# Reading a minibinder's interface with a YtzH-like protein

The starting design is a three-helix minibinder of 78 residues that lays its first helix along a YtzH-like protein from Bacillaceae.

Target: MKELLEHVKEVLEQSLNHPDGHKLDHCIQELEEAKARAGEDQEQMFNDLLRAVTQARNAQIQLENARDNSATNAFTEAHRAIEQAIEAYTDPDNDPV

Starting design: SSSEELRENINMALIYLLAAIEVILMLLDGERSRKKLVKAALEIIDKKSKRYGVSEAGKRIAETSAISLVDRILKALQ

Predicted structure:
């Protein structure tokens, strides 16, 4: 979990240096692979992270194509998805046994 | 240009995501101090906003969002 999140941070930072949303595709693949190996108690967190990163990628792609409205929507959805991921991970009902 | 404004908005969103993931990592390490969580998030936002040219308005939005995020998490943990 921690190693994957550190890697996701690195990919997000690379996207800042290179405004190319396709850099996030590798990160999405790694998150999907980790989700496939994760227990049911972590699946919602991975789904929320995948949604947030996908919206950031869509915003980067729209910037490359000079399409303005998608970036604003992607930011809003990424913010909502991160909030949901944090709530899901820290909810006592999701504690592993 | 409008393209530059869009790039700044995207960078603001990515910088906020970086700060939010750091908060998650600290929670995984057992950190529960509001002061430490907020400080870590704001330090990331300040550092990256200066490096990648996010406006002061964008920086302020990201900072306010990160503080609200930490407060919601800590409330949810009560």
């Amino acid at each position: 979990m921690k190693e994957l999140l550190e890697h996701v941070k690195e990919v997000l930072e690379q996207s800042l240096n290179h405004p190319d949303g396709h850099k996030l595709d590798h990160c999405i693949q790694e998150l999907e692979e980790a989700k496939a190996r994760a227990g049911e108690d972590q699946e919602q967190m991975f789904n929320d992270l995948l949604r947030a990163v996908t919206q950031a990628r869509n915003a980067q792609i729209q910037l490359e194509n000079a399409r303005d409205n998608s970036a604003t929507n992607a930011f809003t959805e990424a913010h909502r998805a991160i909030e949901q991921a944090i709530e899901a991970y820290t909810d006592p009902d999701n504690d592993p046994v | 240009s409008s393209s530059e404004e869009l790039r700044e908005n995207i960078n603001m969103a990515l910088i906020y995501l970086l700060a939010a993931i750091e908060v998650i990592l600290m929670l995984l390490d057992g950190e529960r101090s509001r002061k430490k969580l907020v400080k870590a998030a704001l330090e990331i936002i300040d550092k990256k906003s200066k490096r990648y040219g996010v406006s002061e308005a964008g920086k302020r939005i990201a900072e306010t969002s990160a503080i609200s995020l930490v407060d919601r998490i800590l409330k949810a943990l009560q």

Binder helix 1 supplies a hydrophobic stripe, including Ile10, Leu14, Leu17, Leu18, Ile21 and Leu25. Beside it, binder Glu22, Asp29 and Lys48 form salt bridges with target Lys9, Lys2 and Glu13, respectively. Helix 3 leans on target Glu83, Ile86 and Thr90. All structures and outcomes here are computed, so experiments might tell a different story.

Each design is compared with the reference, meaning the best design so far.

## 1. L17Y

L17Y comes out behind in the prediction. Leu17, midway along helix 1, rests against target Ala78 and Ile82, whereas the tyrosine design cannot be placed reliably. The larger ring may not fit.

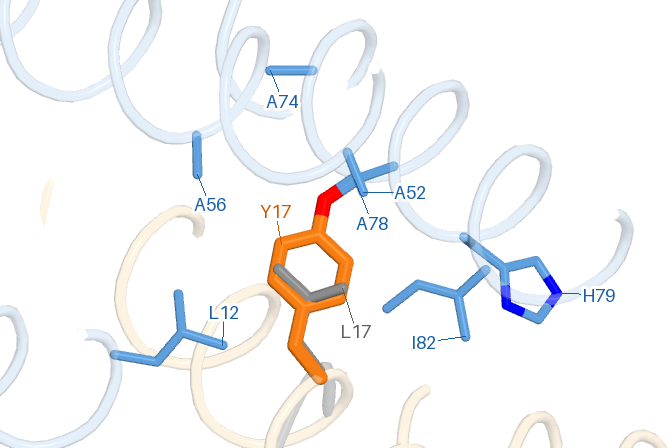
L17Y near target Ala78 and Ile82, with the old side chain gray, the new one orange and target residues blue. Only one of the repeated predictions is pictured each time, with dashes for its possible hydrogen bonds; the text counts only contacts that most of the models share.

## 2. Y52Q

Y52Q ranks about level with the reference. The binder's loop tyrosine contacts target Leu16 and hydrogen-bonds to Asn17, while glutamine keeps only Leu16. The pose shifts, and new helix 1 contacts with target Met1 and Met45 may offset the loss.

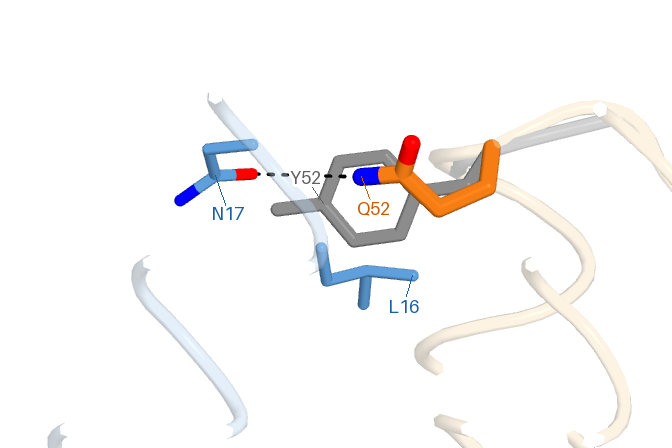
Y52Q beside target Leu16 and Asn17, with the old binder superposed on the new pose.

## 3. I24R

I24R makes little difference in silico. This helix 1 position trades target Ile86 for Met45 and Tyr89. Arginine's long aliphatic stem can plausibly stand in for a hydrophobic side chain.

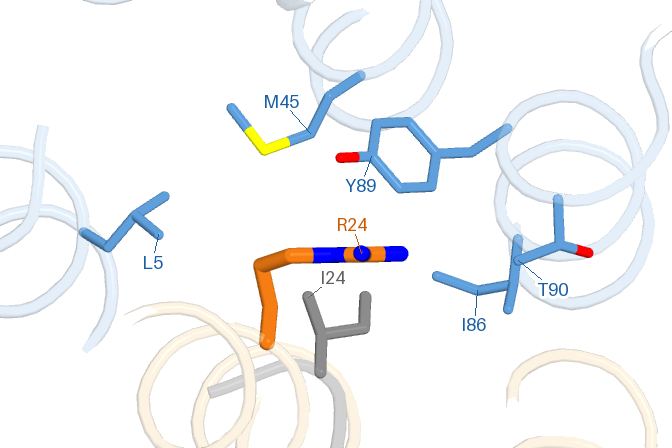
I24R with target Met45, Ile86 and Tyr89.

## 4. I21W

With I21W, predicted binding is essentially unchanged. Binder Ile21 lies against target Leu5 and Lys9. Tryptophan keeps both, reaches Val8, Leu12, Leu49 and Val53, and hydrogen-bonds to the Leu5 backbone. The contacts do not explain why this earns nothing.

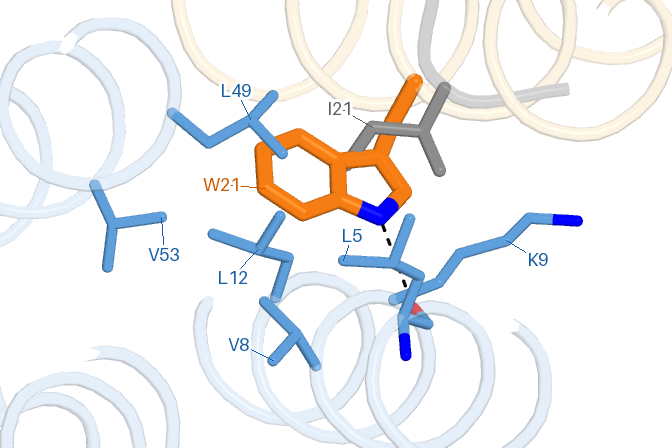
I21W among target Leu5, Val8, Lys9, Leu12, Leu49 and Val53.

## 5. I21V

I21V also ties with the reference. Valine is a carbon shorter but still meets target Leu5 and Lys9, so a modest hydrophobic group seems sufficient.

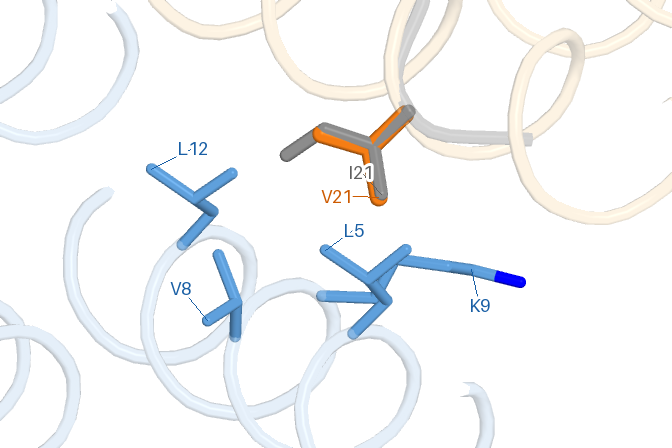
I21V beside target Leu5 and Lys9.

## 6. I73Q

I73Q outperforms the reference in silico and is carried forward. On binder helix 3, Ile73 touches target Ile86, while glutamine has no consistent partner in this design. A polar residue may suit this site better, though its contacts do not account for the gain.

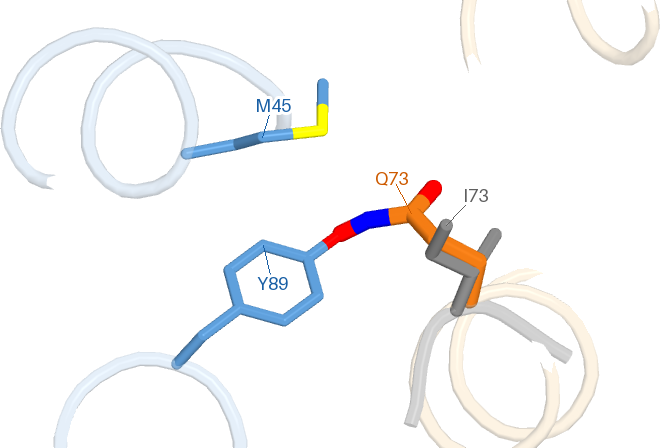
I73Q near target Met45 and Tyr89, with the old binder superposed on the new pose.

## 7. L6M

L6M leaves the ranking much as it is. Near the start of helix 1, Leu6 contacts target Leu63. The flexible, similarly nonpolar methionine keeps that contact and adds target Ala71, without evident benefit.

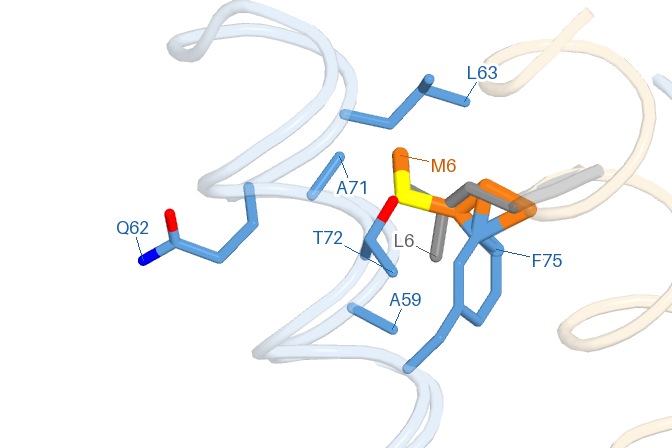
L6M with target Leu63 and Ala71.

## 8. L25D

L25D is predicted to bind worse. Binder Leu25 covers target Lys2, Leu5 and Glu6. Aspartate retains Leu5 and forms a salt bridge with target Lys9, but brings its negative charge close to Glu6. Repulsion and lost packing probably outweigh the new ion pair.

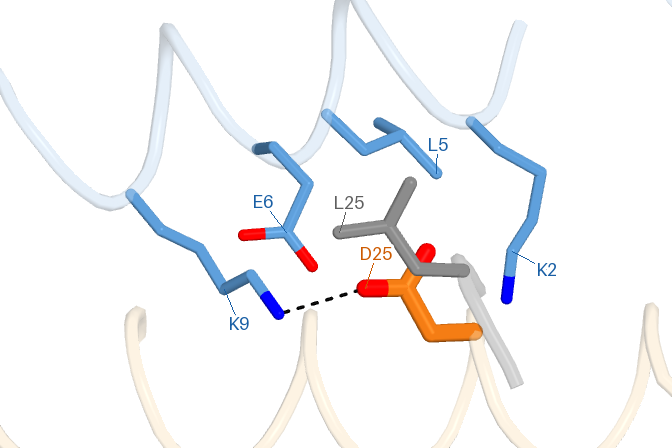
L25D among target Lys2, Leu5, Glu6 and Lys9.

## 9. L18I

The model rates L18I about the same as the reference. Both isomers sit against target Lys9, Leu12 and Glu13, so this patch appears indifferent to where the side chain branches.

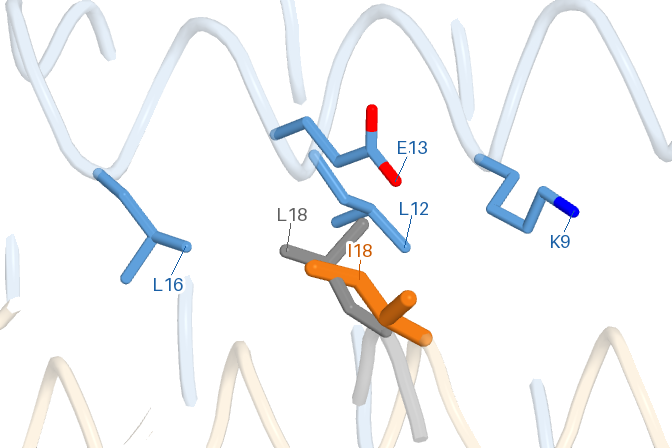
L18I against target Lys9, Leu12 and Glu13.

## 10. L6I

L6I is neutral in the prediction. Isoleucine keeps leucine's contact with target Leu63 and adds Ala71 and Phe75. As with methionine, extra nonpolar contact here brings no advantage.

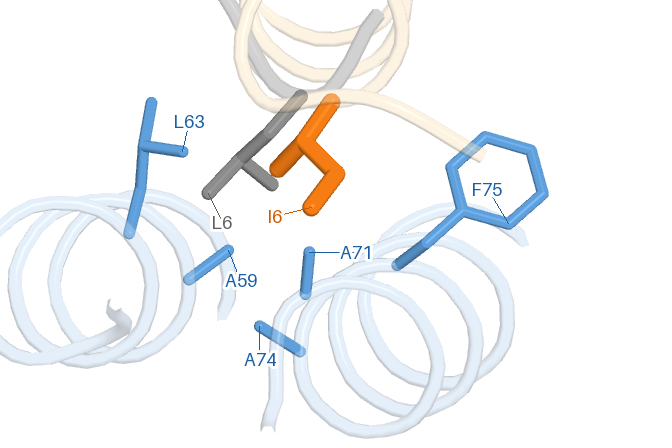
L6I with target Leu63, Ala71 and Phe75.

## 11. L17F

L17F is less likely to bind, by the model. In the current reference, binder Leu17 faces target Ala52 and Val53, a different surface from the one it meets at the start. Phenylalanine yields no dependable pose. Since it lacks tyrosine's hydroxyl, ring bulk is the likelier problem for both.

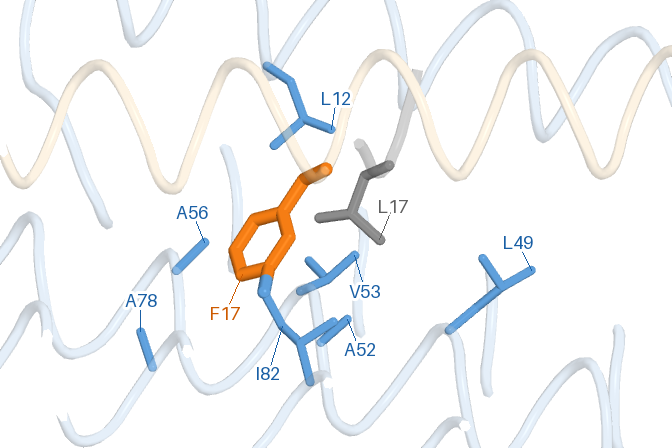
L17F near target Leu12, Ala52 and Val53.

## 12. R72S

R72S ranks alongside the reference. Arg72 on helix 3 only grazes target Tyr89, and serine touches Thr90 instead. The arginine seems to contribute little in this pose.

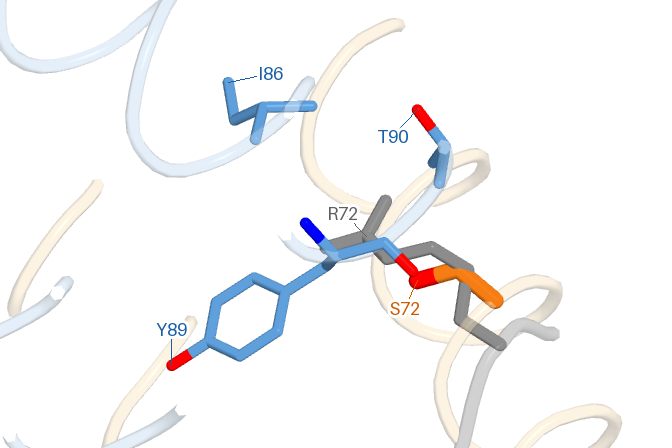
R72S with target Ile86, Tyr89 and Thr90.

## 13. I21Y

I21Y ranks far lower. Isoleucine's packing against target Leu5 and Lys9 gives way to an uncertain complex. Size alone is a poor explanation, because tryptophan is tolerated. Burying the hydroxyl, or fitting this particular ring shape, may be the cost.

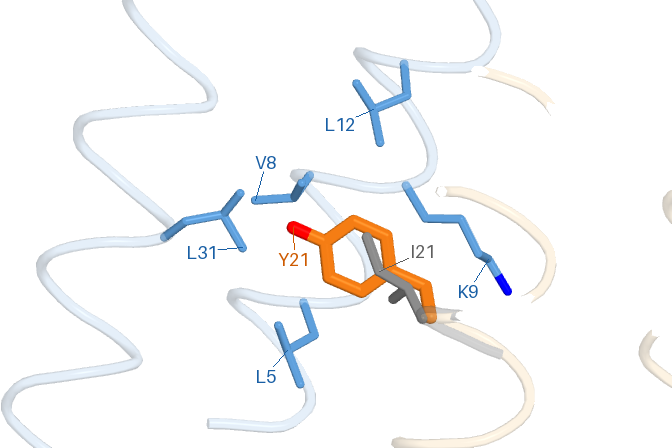
I21Y near target Leu5, Val8 and Lys9, with the variant superposed on the earlier pose.

## 14. I21K

I21K underperforms by a wide margin in silico, and the model finds no convincing placement. Lysine would put a charge where isoleucine meets target Leu5 and the positive Lys9. Together with tyrosine, this suggests that the site tolerates a polar tip poorly.

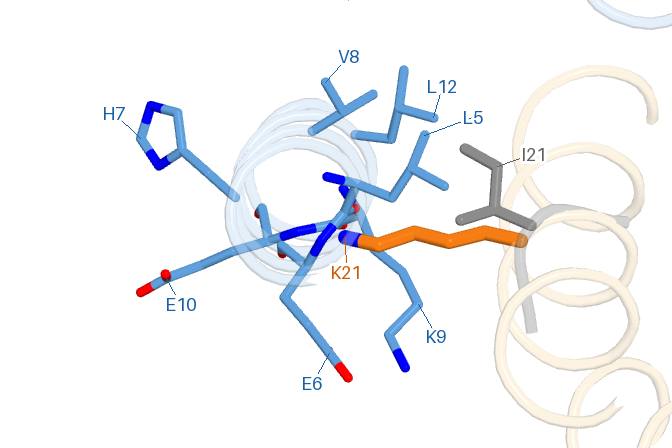
I21K near target Leu5 and Lys9, with the variant superposed on the earlier pose.

## 15. S3Y

S3Y comes out far ahead in the prediction and joins I73Q in the reference. Ser3, at the start of helix 1, scarcely reaches target Leu63, whereas tyrosine lies against Leu63, Arg67 and Phe75. The pose shifts too, bringing binder Ser2, Leu6 and Asn9 onto target Phe75, His79 and Ile82, respectively. The gain could come from the ring's packing, the reseating or both.

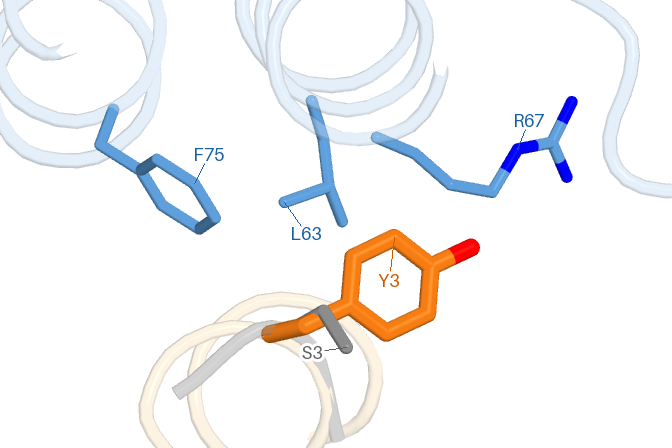
S3Y with target Leu63, Arg67 and Phe75, with the old binder superposed on the new pose.

## 16. I10A

I10A is predicted to bind better and is kept. Binder Ile10 contacts target Ala59, Gln60, Leu63 and Ile82, and alanine retains only Ala59. Some contacts elsewhere also go, but binder Ala13, Ile24 and Leu69 now reach target Ala56, Leu5 and Asp48, respectively. Removing bulk may let the helices settle closer together.

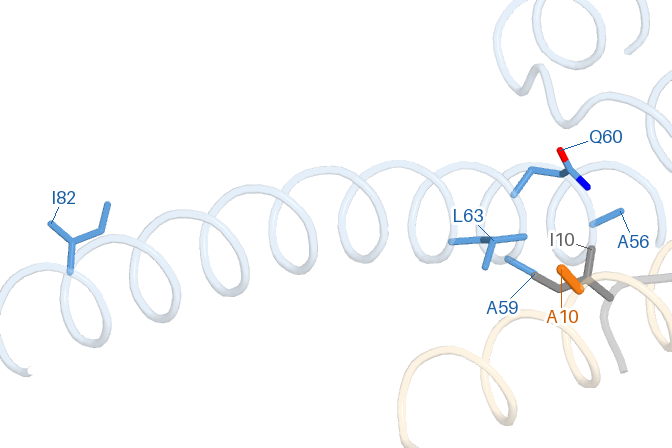
I10A among target Ala56, Ala59, Gln60, Leu63 and Ile82.

## 17. L17S

L17S ranks higher and becomes the reference. Serine keeps leucine's contacts with target Leu12 and Ala52, gives up Val53 and hydrogen-bonds to the Ala52 backbone. Binder Leu14 also gains target Leu12 and Ala56. A tight site that rewards a small hydrogen-bonding group would fit both this result and the two aromatic ones, although those come from earlier references.

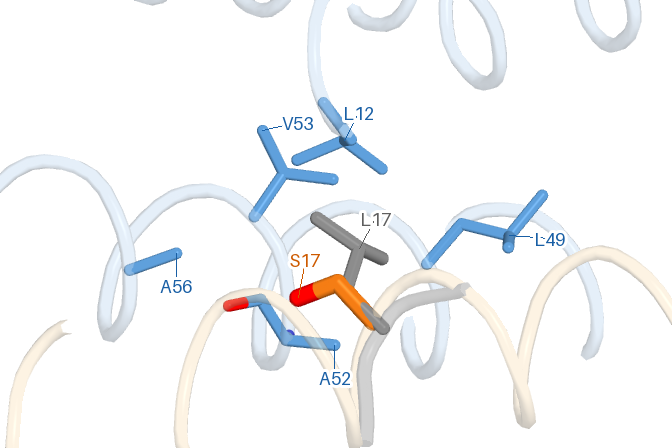
L17S with target Leu12, Ala52, Val53 and Ala56.

## 18. Y3E

Y3E performs about as well as the reference in silico, so tyrosine stays. Binder Tyr3 now contacts target Leu63, Ala66 and Arg67. Glutamate keeps only Arg67, while binder Ala10 picks up target Gln60. The ring thus seems dispensable at this stage, perhaps because an acidic side chain also suits the neighboring arginine.

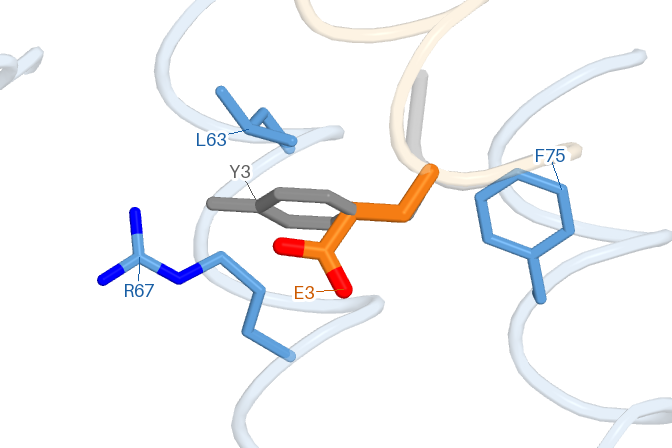
Y3E near target Leu63, Arg67 and Phe75, with the old binder superposed on the new pose.

## What this target wants from a binder

The best overall is design 17, which carries S3Y, I10A, L17S and I73Q. It ranks far above the start, with a confidently predicted interface.

Final design: SSYEELRENANMALIYSLAAIEVILMLLDGERSRKKLVKAALEIIDKKSKRYGVSEAGKRIAETSAISLVDRQLKALQ

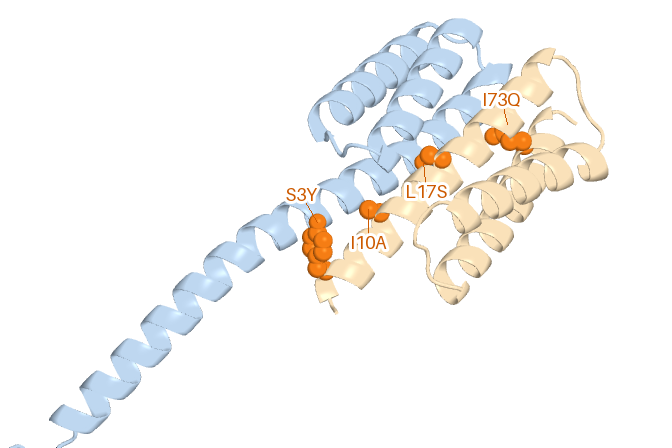
The final complex, with the target pale blue, the binder pale orange and side chains that differ from the start as orange spheres.

The predictions favor a first helix that is hydrophobic at positions 14, 18, 21, 25 and 28, covering target Leu5, Leu12, Leu16, Met45 and Leu49. Where that helix passes target Ala52, Ala56 and Ala59, they favor small side chains, as in binder Ala10, Ala13 and the hydrogen-bonding Ser17. Binder position 3 does well with enough length to reach target Arg67, whether as tyrosine or glutamate.

Around this core, binder Glu22, Asp29 and Lys48 keep their salt bridges to target Lys9, Lys2 and Glu13. On helix 3, glutamine is preferred to isoleucine at position 73, and in the final model it hydrogen-bonds to target Asp48 and the backbone of target Gln44. Binder positions 6, 24, 52 and 72 tolerate the mutations tried.

The predictions argue against tyrosine or phenylalanine at binder position 17, tyrosine or lysine at 21, and aspartate at 25, next to target Glu6. Overall, they favor side chains matched to the available space and local charge over those that simply touch more of the target.